# Reshaping a minibinder against a Frankiaceae DUF4177 protein

The binder covers a patch of the DUF4177 domain-containing protein from Frankiaceae where a helix lies beside several strands. The patch has a hydrophobic middle, with charged residues and a polar loop around its rim.

Target sequence: MRRRRLGPGDTGVRNRRRDALRSGVMQTKWEYVTAPVLIHATKQILDNWGEDGWELVQIVPGPNPESLVAYFKRPRSQS

Starting minibinder, 78 residues: SPEIERRLRNALEMAKMFMEMYHKDFGLSLEEVFKHVDILSELRVSRMGASEEELEEFWRELEELKEEFRREVEAEEA

Predicted starting complex, target first:
Amino acid sequence: MRRRRLGPGDTGVRNRRRDALRSGVMQTKWEYVTAPVLIHATKQILDNWGEDGWELVQIVPGPNPESLVAYFKRPRSQS
Amino acid sequence: SPEIERRLRNALEMAKMFMEMYHKDFGLSLEEVFKHVDILSELRVSRMGASEEELEEFWRELEELKEEFRREVEAEEA
């Protein structure tokens, strides 16, 4: 005697508009800061910001060749 | 905690460096320098998990650094 069970399973995952429940995860809100960077202390300064959870976005020239400006970002918190 | 104290001390050292850069390299007035340094310091220390006591000490020490910096700048202008 054999039994057959017909599972209601769905074999495909559909994503329309990225599933409403996951939309909040896709909506990272960012906060930014700019800060000076000395070319002679670049690693120290960048690592210090990185320890606090900031990701480097871009470095641009500053007011003189030894002083640069960095843009950092991190996910916004609830505060 | 020893780790938080280390990070707060590092933030003070960075604040001193930023004051010099903002003033010497960017030409900001002392008032603008201190405003920017306050903003950067708040952003750095706000998520460290430091106790209220540790934060109060940090801000007190930062104010001392600002006063030292002000005196150095004013002495050079004399």

All structures and effects described here come from computation, not from laboratory measurement. Each mutant is built on and compared with the reference, the best design so far, and its substitutions are carried forward only if it becomes the new reference.

## E3T

With E3T, predicted affinity is essentially unchanged. Glu3, in the binder's first helix, lies near the target's similarly charged Glu51, while threonine makes no lasting contact. Any repulsion there seems to cost little, and the starting design remains the reference.

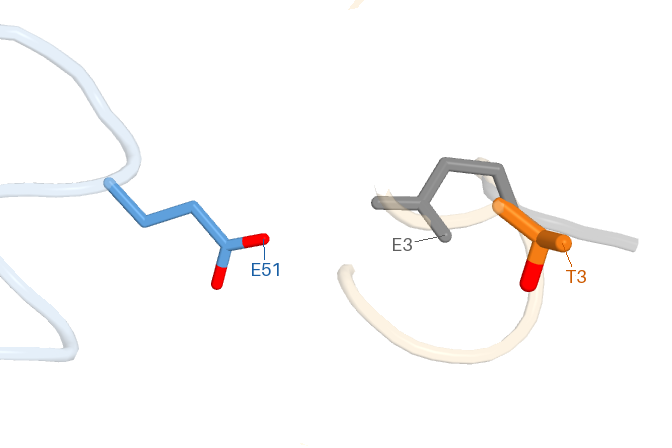
E3T beside target Glu51, with the old side chain in gray, the new one in orange and the target in blue. Dashes in these pictures mark polar contacts in a single prediction; the discussion ignores those that don't recur across predictions.

## L40N/L43D

The L40N/L43D mutant scores below the reference. In the binder's second helix, Leu40 rests on target Trp49, and Leu43 on target Val33 and Trp54. The replacements keep these contacts and add hydrogen bonds involving the backbone, but these probably fail to repay the cost of stripping water from polar side chains.

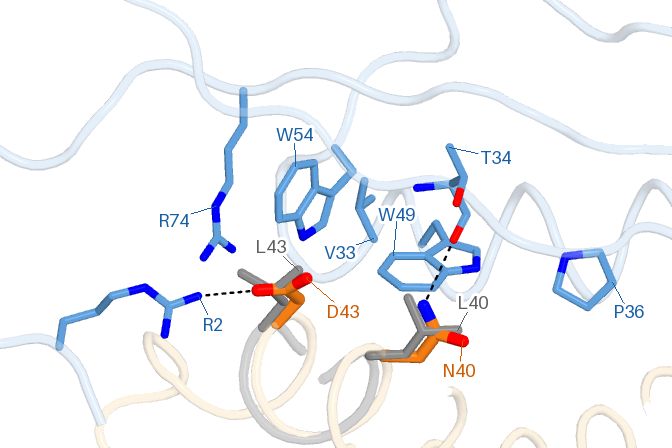
L40N/L43D among target residues including Val33, Thr34, Trp49, Trp54 and Arg74.

## R7E

R7E is expected to hurt greatly. Arg7, in the first helix, forms a salt bridge with target Asp52, whereas the mutant cannot be placed reliably on the target. Glutamate presumably turns attraction into repulsion.

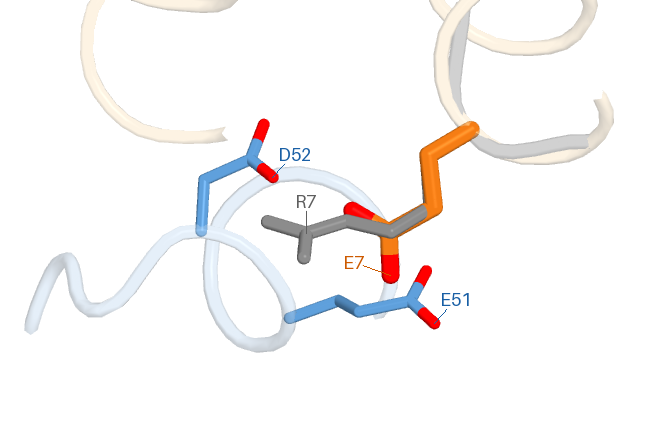
R7E laid onto the reference's pose, near target Glu51 and Asp52.

## M17L/F26V

Predicted affinity falls with M17L/F26V, both in the first helix. Met17 touches target Leu38 and Ile45, but leucine reaches only Leu38. Phe26 covers target Pro36, Pro63 and Val69, while valine merely grazes Pro63. Binder Asp25 also loses its hold on target Ser67. Either shortened side chain could be responsible.

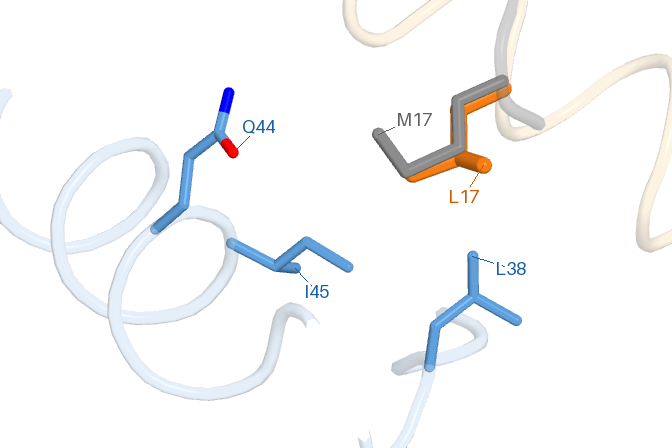
M17L with target Leu38, Gln44 and Ile45.

## R7Q

The R7Q mutant is expected to be a much weaker binder, and no dependable binding arrangement emerges. Neutral glutamine cannot replace the salt bridge to target Asp52, which suggests that losing arginine is costly even without charge reversal.

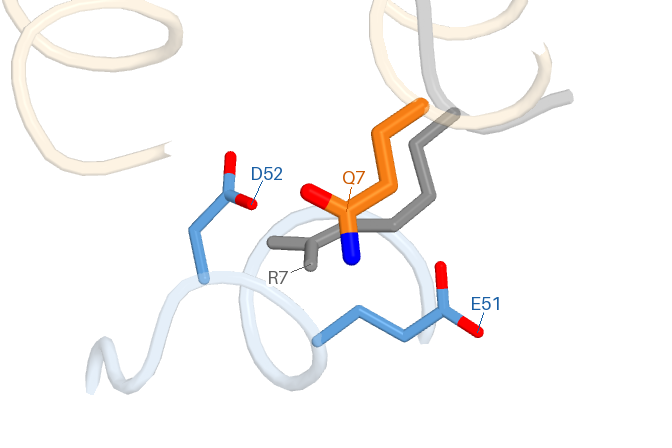
R7Q near target Glu51 and Asp52.

## R6M/R44A

R6M/R44A is expected to hurt. Methionine gives up the first-helix salt bridge from Arg6 to target Glu51. In the second helix, alanine still touches target Trp49 but lacks Arg44's hydrogen bond to Asn48 and salt bridge to Asp52. Contacts gained elsewhere apparently cannot compensate, though the two substitutions' shares are unknown.

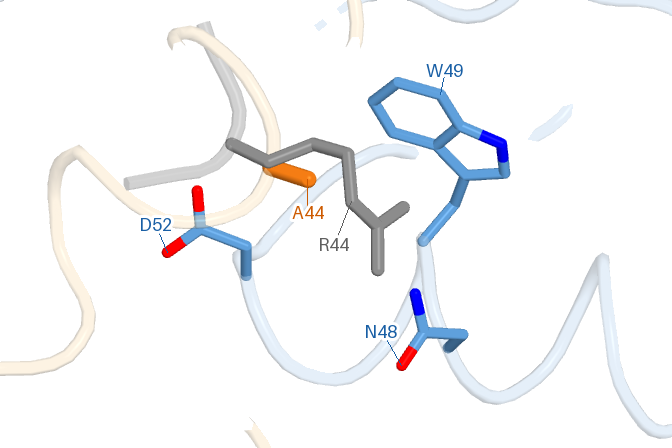
R44A with target Asn48, Trp49 and Asp52.

## R6H/Y22D

The R6H/Y22D mutant scores below the reference. Histidine also loses the salt bridge to target Glu51. Further along the first helix, Tyr22 lies against target Pro36, which aspartate hardly reaches. Aromatic rings pair well with proline, so either loss may matter.

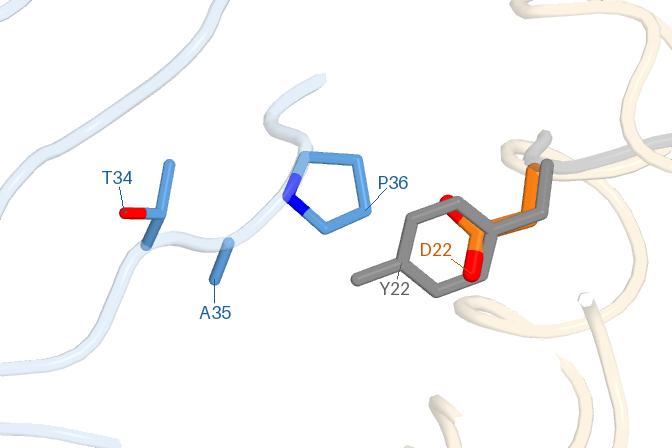
Y22D beside target Thr34, Ala35 and Pro36.

## D25H/S46E

Predicted affinity rises with D25H/S46E, and this mutant becomes the reference. Asp25, in the first helix, hydrogen-bonds to target Asn64 and Ser67. Histidine keeps the Asn64 bond and lies against Leu38, Asn64 and Ser67, although binder Met17 leaves Leu38.

In the second helix, Ser46 only brushes target Arg74, whereas the longer glutamate forms a salt bridge with it, despite the target's nearby Glu31. The broader packing, the new charge pair or both could explain the gain.

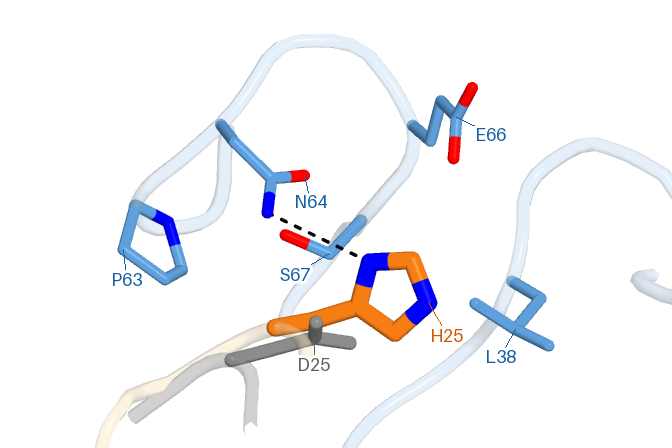
D25H with target Leu38, Pro63, Asn64, Glu66 and Ser67.

## E20Y

E20Y is expected to help, and it joins D25H/S46E in the reference. Neither side chain at this first-helix position touches the target consistently. Nearby, binder Met21 picks up contact with target Ser67, while binder His25 loses its Leu38 contact and Asn64 hydrogen bond. These shifts do not explain the improvement.

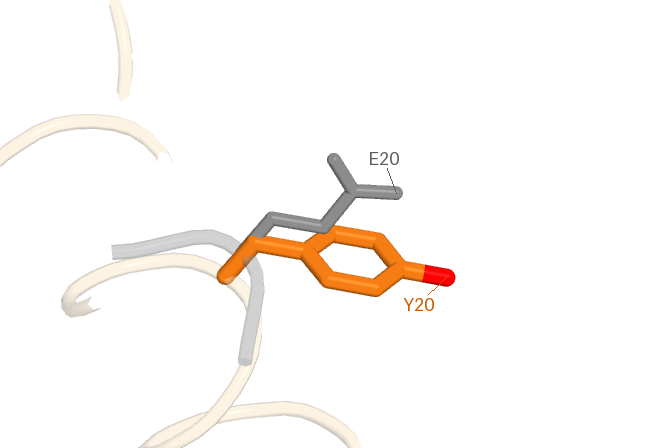
E20Y, with no target residue close enough to be drawn.

## Y22L

The Y22L mutant is expected to be a weaker binder. Leucine loses tyrosine's contact with target Pro36, and binder Leu40 slips off target Ala35, although binder His25 regains its hydrogen bond to Asn64. Like aspartate earlier, leucine may lack the reach of a ring.

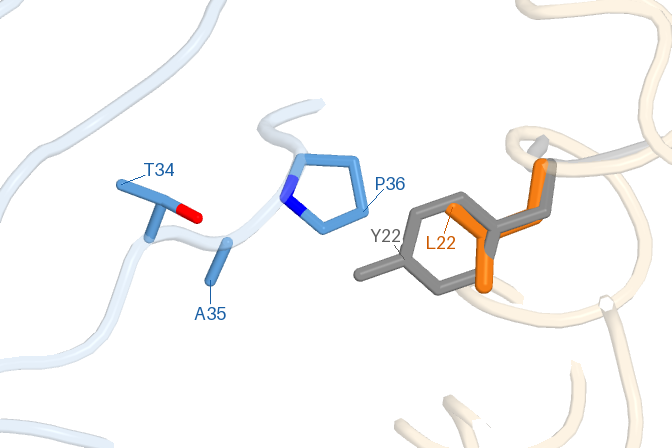
Y22L beside target Thr34, Ala35 and Pro36.

## R7Y

With R7Y, predicted affinity falls sharply, and the binder's position on the target becomes uncertain. Tyrosine is large and can donate a hydrogen bond, but that apparently cannot replace arginine's charge pairing with target Asp52.

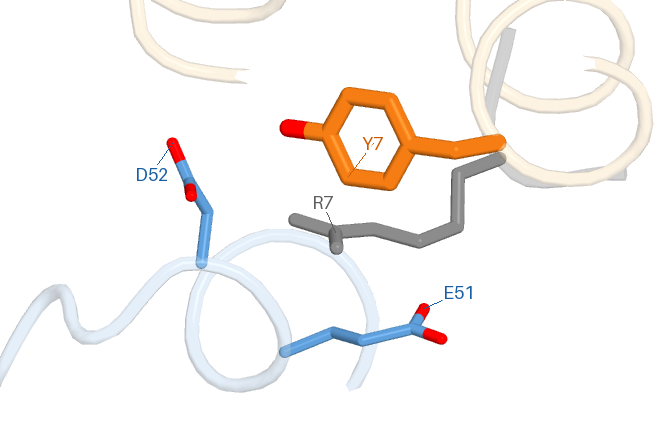
R7Y near target Glu51 and Asp52.

## R7K/Y22F

R7K/Y22F scores far below the reference. Phenylalanine preserves the contact with target Pro36, while lysine, though positive, only skims target Glu51 and Asp52. The lost salt bridge is the likelier cause, suggesting a need for arginine's reach and forked tip, but neither substitution is tested alone.

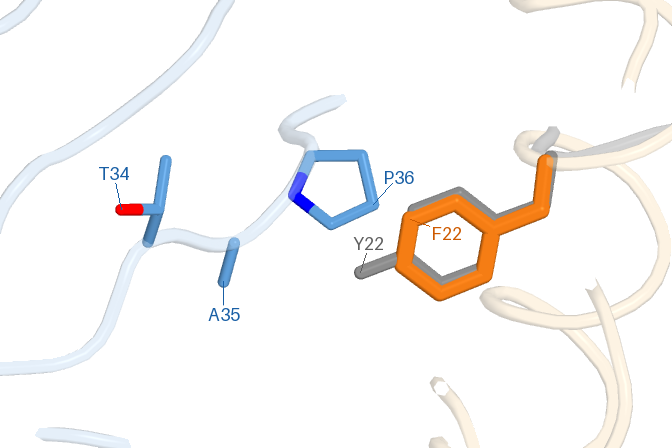
Y22F beside target Thr34, Ala35 and Pro36.

## M21F

M21F is expected to hurt substantially. Met21, in the first helix, fits against target Pro36, Val37, Leu38 and Ser67. Phenylalanine keeps all but Val37, and binder Leu40 loses target Ala35. The rigid ring may be too bulky to settle against this strand.

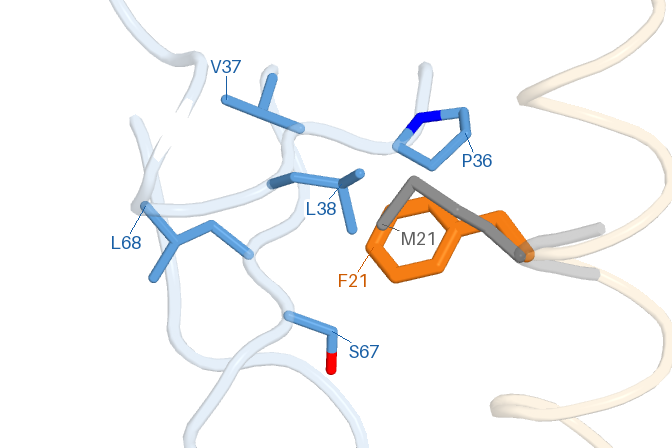
M21F with target Pro36, Val37, Leu38, Ser67 and Leu68.

## R7Q/M14R

The R7Q/M14R mutant is expected to be a far weaker binder. In the reference, Arg7 pairs with target Asp52, and Met14, on the same helix, rests on target Ile45 and Asn48. The mutant yields no trustworthy complex. Because R7Q alone has that effect on the starting design, little can be inferred about M14R.

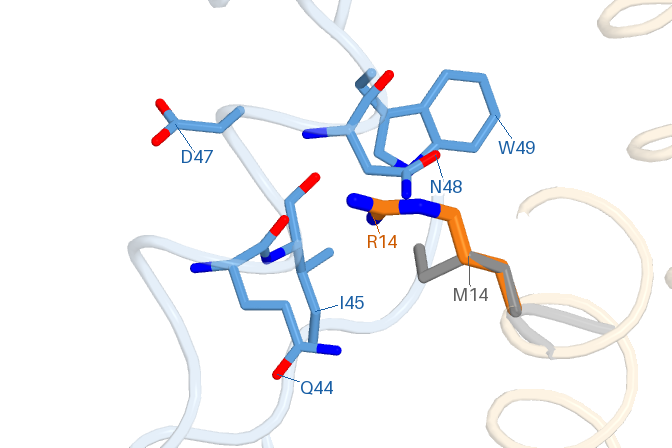
M14R laid onto the reference's pose, near target residues including Ile45, Asn48 and Trp49.

## F18E/M21I

F18E/M21I scores above the reference and replaces it. Phe18, in the first helix, touches target Pro36 and Trp49. Glutamate keeps only Pro36, while binder Met14 now reaches Trp49. Ile21 holds target Pro36, Val37 and Leu38 but gives up Ser67. Binder His25 recovers its hydrogen bond to Asn64, and binder Arg44 loses its bonds to Asn48 and Asp52.

Compact, branched isoleucine may suit the strand, and Met14 may make up for the missing ring, but neither substitution can be credited separately.

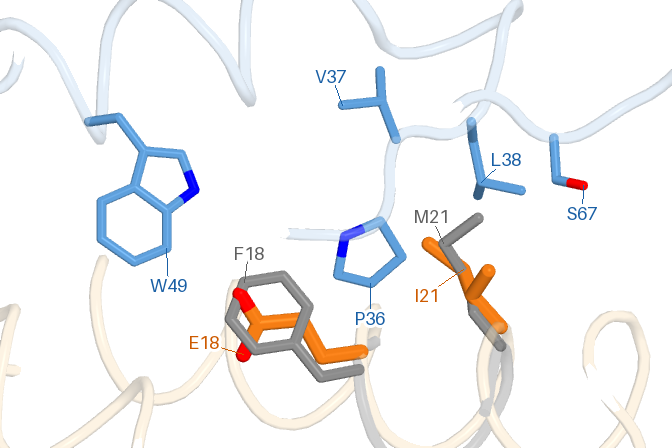
F18E/M21I with target Pro36, Val37, Leu38, Trp49 and Ser67.

## L40Y

L40Y scores about level with the reference and is not kept. Leu40 touches target Ala35 and Trp49. Tyrosine adds Val33, Thr34 and Pro36, with a hydrogen bond to the Thr34 backbone. The cost of accommodating a larger, more polar side chain may cancel these gains.

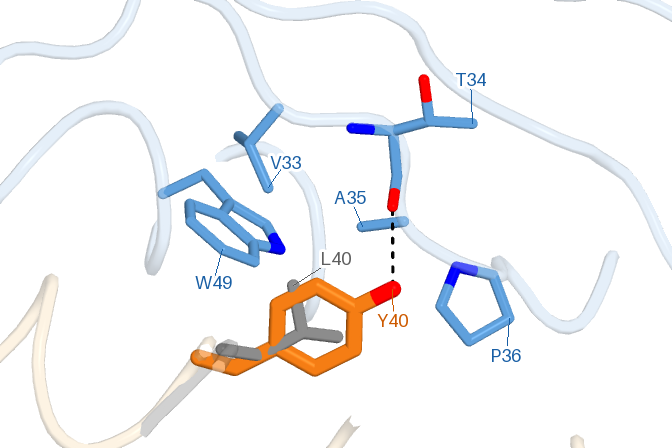
L40Y with target Val33, Thr34, Ala35, Pro36 and Trp49.

## N10D/E18L

Predicted affinity falls steeply with N10D/E18L. Asn10, in the first helix, lightly touches target Asn48 and Glu51, and aspartate puts a like charge beside Glu51. Leu18 keeps the Pro36 contact, but binder Met14 loses target Trp49 and binder Ile21 loses target Val37. Repulsion, disturbed packing or both may be responsible.

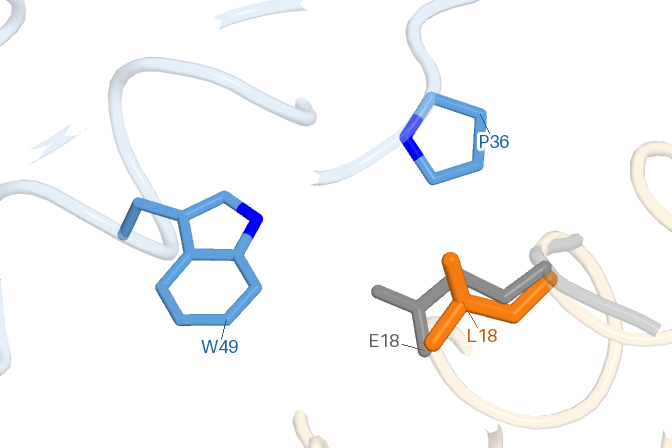
E18L with target Pro36 and Trp49.

## The final design

The best design carries F18E/E20Y/M21I/D25H/S46E. It is expected to be a much stronger binder than the starting design, and its interface is predicted with confidence.

Final sequence: SPEIERRLRNALEMAKMEMYIYHKHFGLSLEEVFKHVDILSELRVERMGASEEELEEFWRELEELKEEFRREVEAEEA

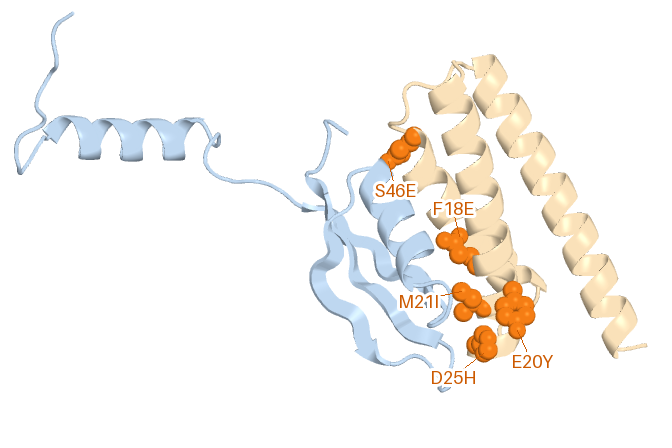
The final complex, with the target in pale blue, the binder in pale orange and the side chains that differ from the start as orange spheres.

## What this target wants from a binder

At the charged rim, the predictions most clearly favor binder Arg7 opposite target Asp52. They also favor keeping binder Arg6 against Glu51, although it is only ever changed alongside another residue. Binder Glu46 and Arg47 form further salt bridges, with target Arg74 and Glu31 respectively.

In the hydrophobic middle, the favored design uses medium-sized nonpolar side chains: Met14 and Met17 on the target's helix, Ile21 along target Pro36 to Leu38, and Leu40 and Leu43 on target Trp49 and Trp54. The binder's aromatic Tyr22 and Phe26 cover Pro36, and its His25 meets the loop at Asn64. Binder Glu18 is favored together with Ile21, and Tyr20 is favored without any lasting target contact.

The predictions argue against replacing binder Arg7, or placing phenylalanine at position 21 or leucine at 22. Less directly, paired substitutions warn against small polar residues at binder positions 40 and 43, shorter side chains at 17 and 26, and an acid at 10 beside the target's Glu51.